Side chains at the interface of a minibinder and a YbjN domain protein

A phenylalanine near the end of the target's last helix is the landmark of this site, with five side chains of the starting binder gathered around it. The target is a YbjN domain-containing protein from Hyphomonadaceae, and the binder is a miniprotein of 64 residues. All structures and effects described here are predictions from a structural model, plausible but untested by experiment.

Target sequence: MKPVYAVAAMLTLAGAASAQATVQSVTLQDLERFATDAGHEVVAFGETTENSLRAETPNGVTYYMEGTACDDGACRGIIMSSRFQATDAVTLDKVNRANLERAAVSVWRLEESVGVSRYVILDGGMSEANIKINLDNFLAIVPGVVEYFFEQ

Starting binder sequence: SEDEEIPASFFKGMITEKALEESAKNAGLSTEPVLKEETFTSKEVLKILKVLKEYFKENYGEEN

A model of the two together, with the target as the first chain:
């Protein structure tokens, strides 16, 4: 009888303990940790906003993470971005086509800059595992998005 | 179109110069455009992008 009661109580607690922790905000230090946990190197801070970093993957892909909607460094959103130098090949029609052909990112051109961005909303709670998956997925998508500028 | 000249500097901000050289080499391309700040054709750019896609596919998987 005693082992049955202990097992039932432990299963109840184990079920609750197995839920992934969620966050409703991140700091720049959290963003740095997400990059370093993925095996990336953070190479600069604060280049766009005080809550931004630039990082590099092991194969040398550069990207940015920027906290948004911040209050005392606690940010309720994340912009993930990759940026390129514009060329004449990157017309606004091609930018529009890239947006139409790919979900889950925005493609933009502003003067001499071209970019691919993803916004992650943390309000209401998101697991850190899902944040890391969003980063990995974003980086995997970017080269294919850029291909739309050069396909016939 | 397929022969359009694209400055190697297009990749500036996306990947490091060293990574661009390695990706061009892995794509079977000359690294001269990177070293001399010259151009790739559109077809060569697509080959470089394919190398990058394959890296991420092998390590993270590809999604739409």

That phenylalanine is the target's F150, and its partners are binder residues I6, F10, S42, V45 and L46. The binder's fourth helix continues along the target helix, laying L49, L52, K53 and F56 over the stretch from L139 to E147. Nearby, the backbones of binder F10, M14 and T16 form hydrogen bonds with the target's strands. Each candidate is made from the working design, the best sequence so far, and is compared with it.

The first candidate pairs S42K with L52F, and predicted affinity is lower. Binder position 42 still rests on the target's F150, while the new ring at 52 keeps target P143 and also reaches N59 and V61. Binder F56, however, loses target T57, so the ring may be crowding its neighbor one helical turn away.

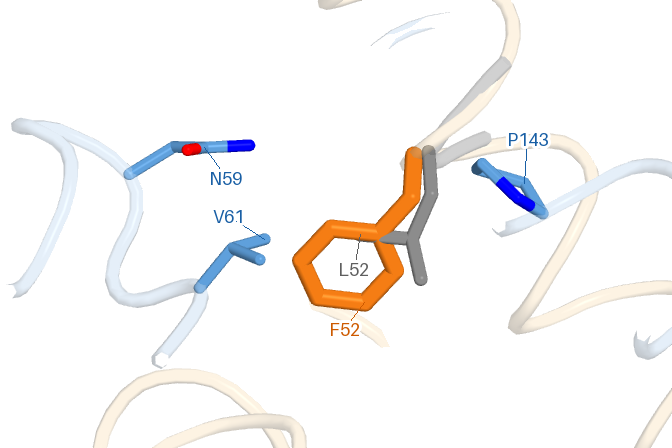
L52F beside target N59, V61 and P143, with the old side chain in gray, the new one in orange and target residues in blue. These views use one predicted model apiece and draw its polar contacts as dashes; the text counts only contacts that most of the models share.

With G13N and S42M, the modelled interaction gets weaker. Asparagine only grazes the target's T62 and R83, as glycine does, and methionine retains serine's contact with F150. The cost may be indirect: binder M14 no longer lies against target F84, nor binder K53 against target E147.

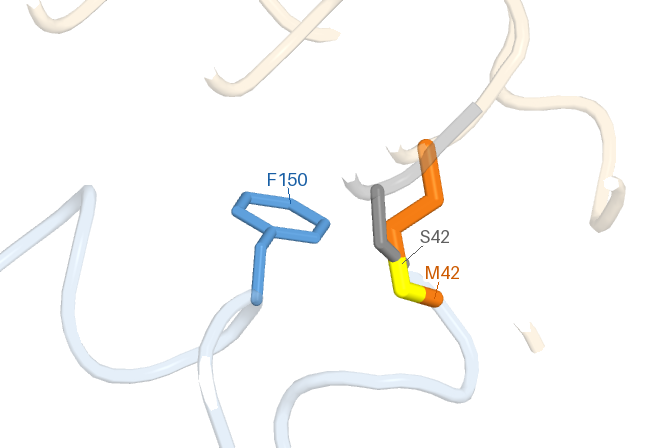
S42M next to the target's F150.

Combining S9R, I15R and T16L makes predicted affinity far lower. In the working design, S9 hardly meets the target's Q85, but the loop residues I15 and T16 together cover target E56, G60 and V61. The candidate has no reliable placement on the target. The loop swaps are the likelier cause, though the three cannot be separated here.

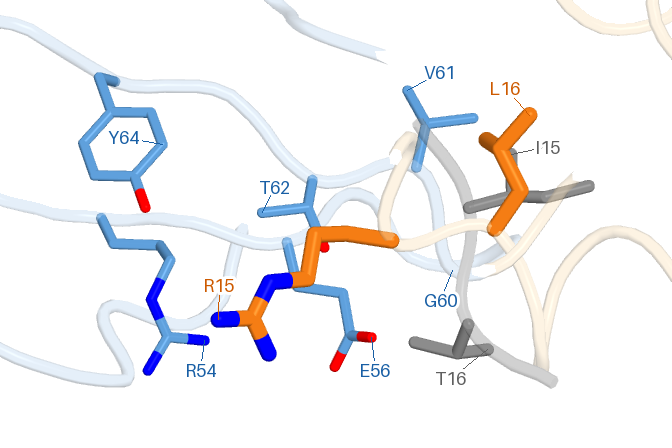
I15R and T16L near target E56, G60, V61 and T62.

T16N alone makes the modelled interaction much weaker. Threonine sits against the target's E56 and G60 and shares a backbone hydrogen bond with G60; with asparagine, the binder's position becomes uncertain. Asparagine has the same backbone groups, so threonine's branched side chain may be what holds the loop in shape for that bond.

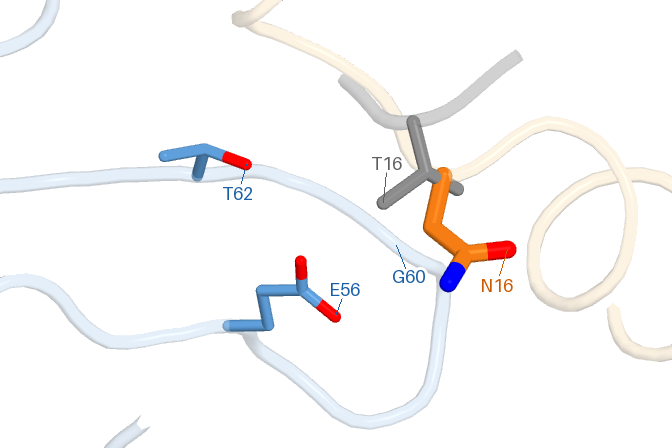
T16N with target E56, G60 and T62.

Next is I15S, for which predicted affinity is far lower. Isoleucine covers the target's G60 and V61, and the serine candidate yields no trustworthy complex. A small hydroxyl side chain is probably a poor cover for this nonpolar patch.

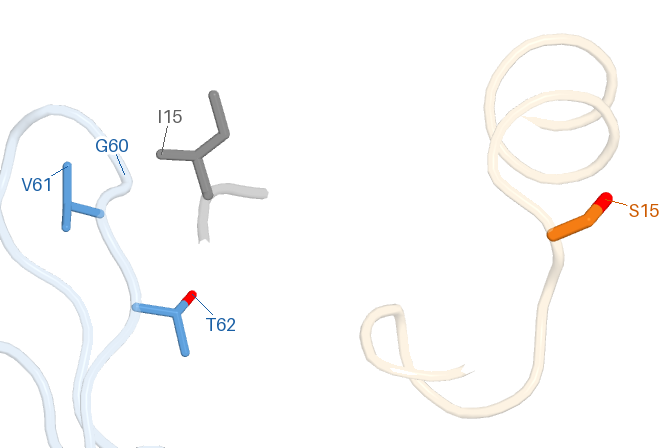
I15S laid onto the earlier design's pose, beside target G60, V61 and T62.

The modelled interaction weakens with S9D and L46F. Binder position 9 remains at the fringe of target Q85. Leucine 46 spans the target's E147, F150 and E151, whereas phenylalanine misses E151, and binder M14 also loses target F84. New contacts elsewhere, including a hydrogen bond from binder Y60 to target H40, apparently do not compensate.

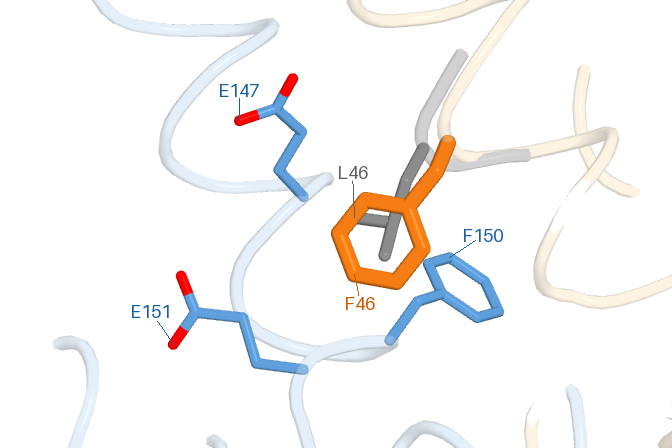
L46F against target E147, F150 and E151.

The single swap I6M sends predicted affinity much lower. Isoleucine, on the binder's first strand, leans on the target's F150, and with methionine the model cannot place the binder with confidence. Both are hydrophobic, so shape is the likely issue: isoleucine branches close to the backbone and suits a strand, while methionine is long and flexible.

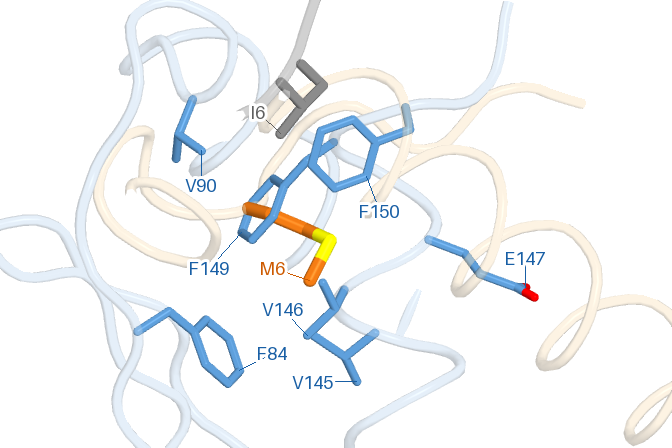
I6M laid onto the earlier design's pose, among target residues including F84, V146, F149 and F150.

P7T with K50I gives a far weaker modelled interaction. Binder P7 only brushes target T87, as K50 does E147, so those contacts do not explain why the candidate finds no dependable pose. Proline restricts the backbone, and an effect on the binder's own shape is one possibility.

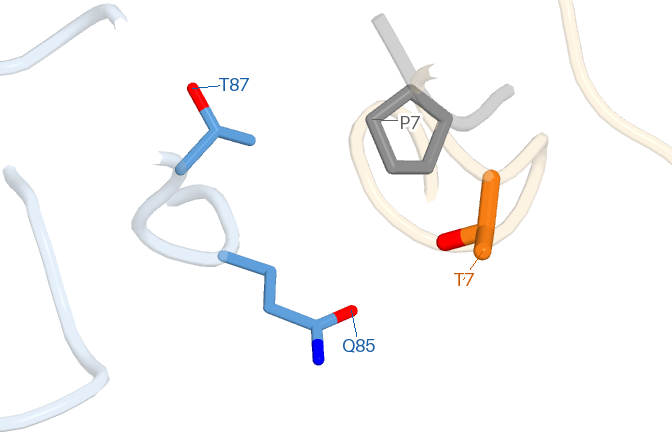
P7T near target Q85 and T87.

For I6F plus G13L, predicted affinity is lower. The ring at 6 keeps the target's F150 and adds T87 and A89, and leucine settles on target R83 and F84 where glycine makes little contact. Binder S42 loses F150, but the contacts offer no clear explanation. Touching more of the target does not guarantee a better fit.

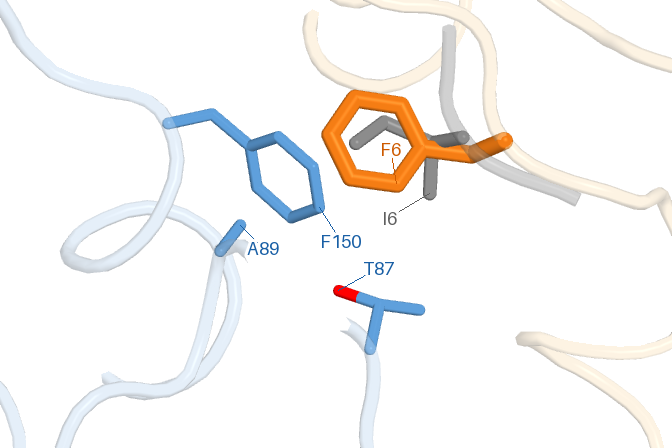
I6F with target T87, A89 and F150.

With A19G, the modelled interaction gets much stronger. Alanine, in the binder's second helix, presses on the target's G60, whereas glycine just skims N59 and G60. Glycine usually destabilizes a helix, so the gain suggests that even a methyl group crowds this turn of the target. Binder Y60 also gains a hydrogen bond to target H40. A19G enters the working design.

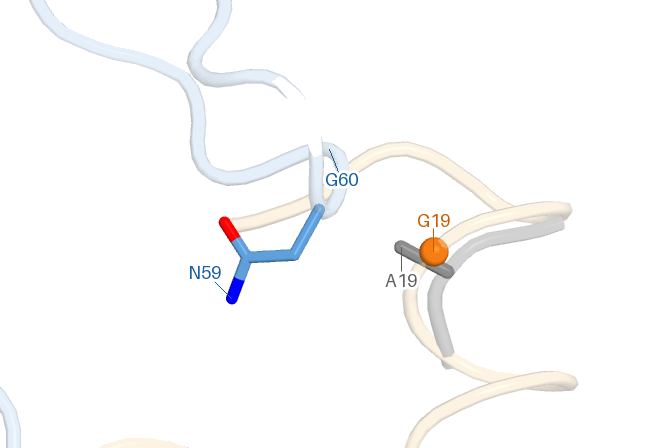
A19G beside target N59 and G60.

L52M and K53Y together lower predicted affinity. Methionine keeps leucine's contact with the target's P143. Lysine 53 lies along target P143, G144 and E147 and forms a salt bridge with E147, but tyrosine retains only P143. Losing the charge pair is the most plausible cost.

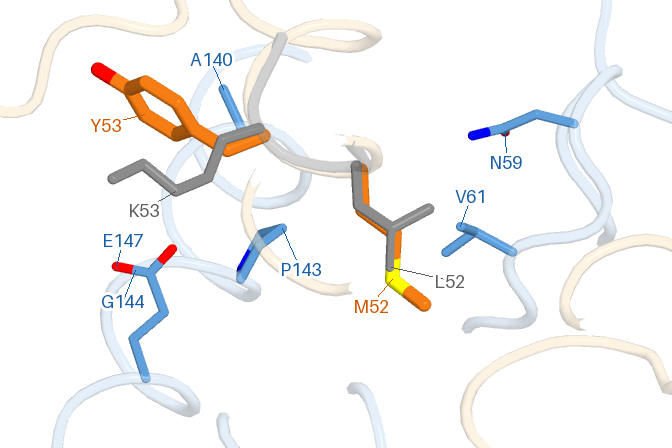
K53Y and L52M with target residues including V61, P143, G144 and E147.

The candidate carrying G13K and F56R has a much weaker modelled interaction. Binder G13 has little contact to lose, but F56 occupies a largely nonpolar pocket formed by the target's T57, V61, L139, A140 and P143. No convincing pose remains after the swaps. Burying arginine's charge there would be costly, although the lysine may contribute too.

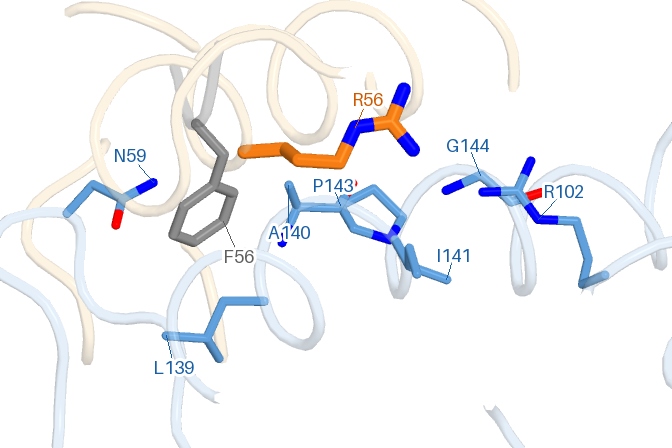
F56R laid onto the earlier design's pose, near target residues including L139, A140 and P143.

Predicted affinity is lower with S1Y and L49M. The binder's first residue goes from a faint touch on target Q152 to no lasting contact. Methionine 49 keeps the target's V146 and E147 and also meets P143. These small shifts leave the decline unexplained.

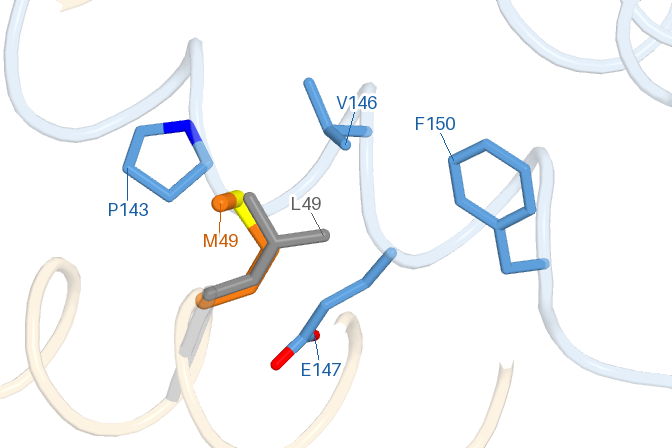
L49M among target P143, V146, E147 and F150.

Predicted affinity is higher with F10M and I15M. Methionine 10 keeps the target's F84, T87 and F150 and the backbone hydrogen bond with Q85, giving up V146. Methionine 15 rests lightly along target N59 through T62, where isoleucine sits firmly on G60 and V61. Binder L46 meanwhile picks up target E151. Flexible side chains may let the interface settle, but neither swap can be credited alone. Both are carried forward.

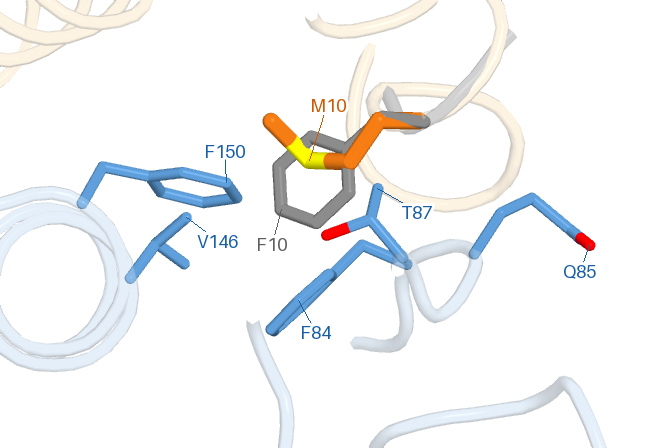
F10M with target F84, Q85, T87, V146 and F150.

The trio G13W, Y60T and E62Y makes the modelled interaction stronger. Where glycine scarcely reaches the target, tryptophan spreads over R83, F84, Q85, E112 and S113. Threonine 60 keeps target D136 but gives up the hydrogen bond to H40, and tyrosine 62 lies on target D136 and N137, replacing glutamate's glancing contact with N137. The broad indole ring may help, as may removing a negative charge near D136. All three swaps join the working design.

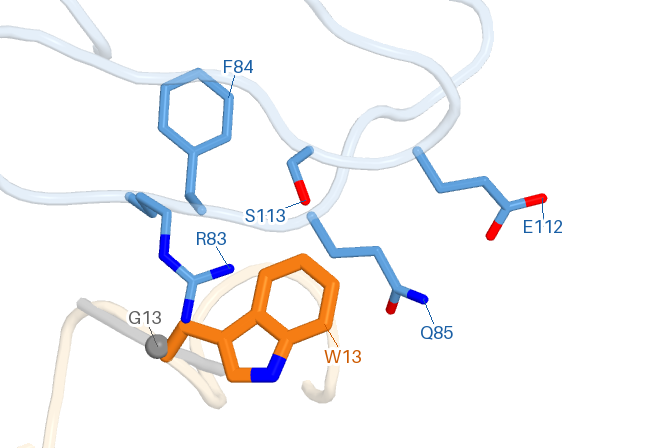
G13W beside target R83, F84, Q85, E112 and S113.

M14V, M15Y and Y55T together leave predicted affinity far lower. Binder M14 makes backbone hydrogen bonds with the target's T62 and R83 and touches F84 and V146, M15 skims the neighboring turn, and Y55 rests on target N59. The new complex is too uncertain to read. Valine's branching might distort the bonded backbone, but any of the three could be responsible.

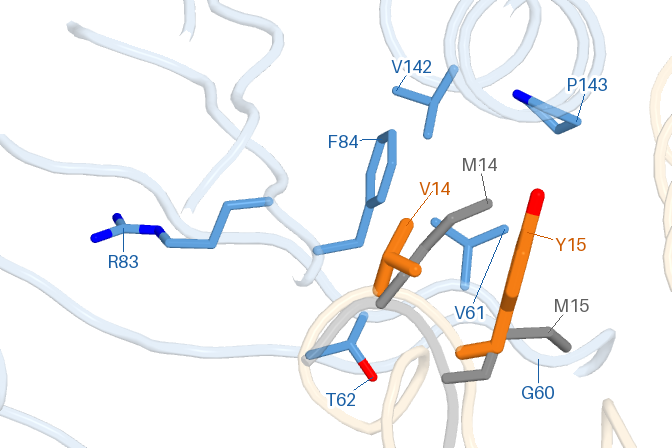
M14V and M15Y near target residues including V61, T62, R83 and F84.

The modelled interaction becomes much weaker with S23T, V45A and L49F. Binder position 23 stays marginal to target N59. Alanine 45 loses valine's hold on the target's F150, while phenylalanine 49 adds F150 to V146 and E147, and binder M14 loses target F84. The results suggest that bulk at 49 does not replace packing lost a turn away.

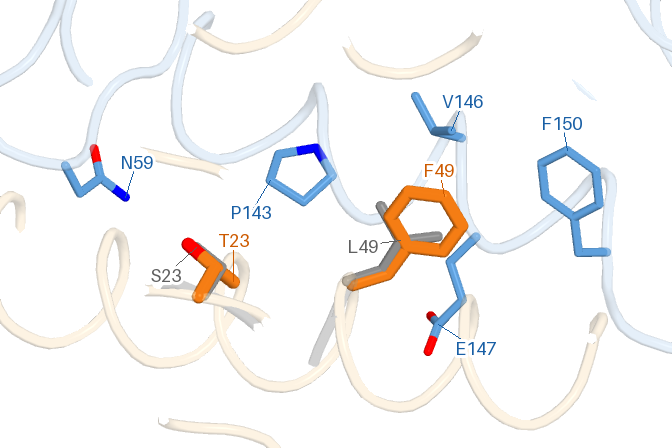
L49F and S23T with target N59, P143, V146, E147 and F150.

M14Y leaves predicted affinity about the same. Tyrosine preserves the backbone hydrogen bonds with the target's T62 and R83 and the contact with F84, trading V146 for V61, S82 and V142. The position seems to accept a larger side chain while those bonds hold. The working design keeps methionine.

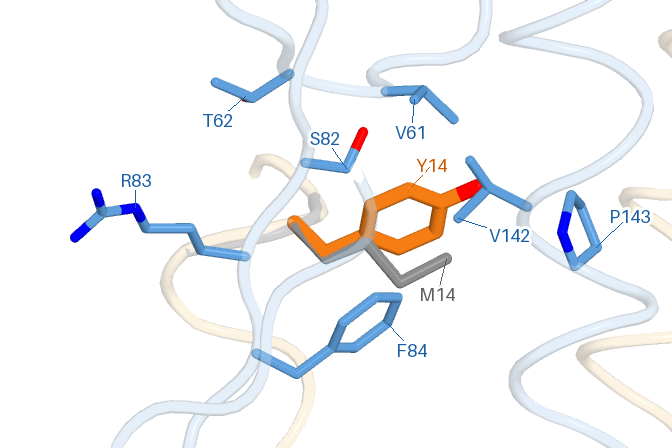
M14Y among target residues including V61, S82, F84 and V142.

The best design overall carries F10M, G13W, I15M, A19G, Y60T and E62Y. Its predicted affinity is far higher than that of the starting binder, and its interface is modelled with confidence.

Final binder sequence: SEDEEIPASMFKWMMTEKGLEESAKNAGLSTEPVLKEETFTSKEVLKILKVLKEYFKENTGYEN

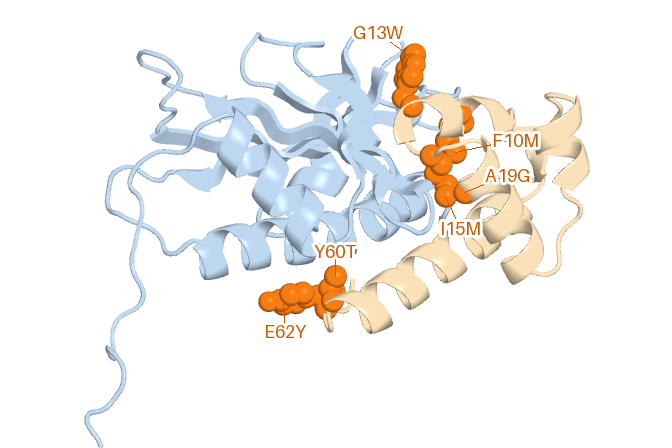
The whole final complex, with the target in pale blue, the binder in pale orange and the side chains that differ from the start as orange spheres.

Along the target helix, the predictions favor closely fitted nonpolar side chains: binder I6, M10, V45 and L46 around F150, leucines at 49 and 52, and F56 in the pocket beside P143. Binder K53 supplies a positive charge for target E147. Candidates with aromatic rings at 6, 46, 49, 52 or 53 all fare worse, though each carries other swaps as well.

Along the target's strands, the predictions favor backbone hydrogen bonds from binder positions 10, 14 and 16, with methionine or tyrosine at 14, a nonpolar chain such as methionine at 15, threonine at 16 and glycine at 19 facing target G60. Binder W13, T60 and Y62 are favored as a group. The clearest things to avoid, each tested alone, are methionine at 6, serine at 15, asparagine at 16 and even alanine's small bulk at 19. Combined swaps also warn against placing a charge at 56 or shrinking the side chain at 45.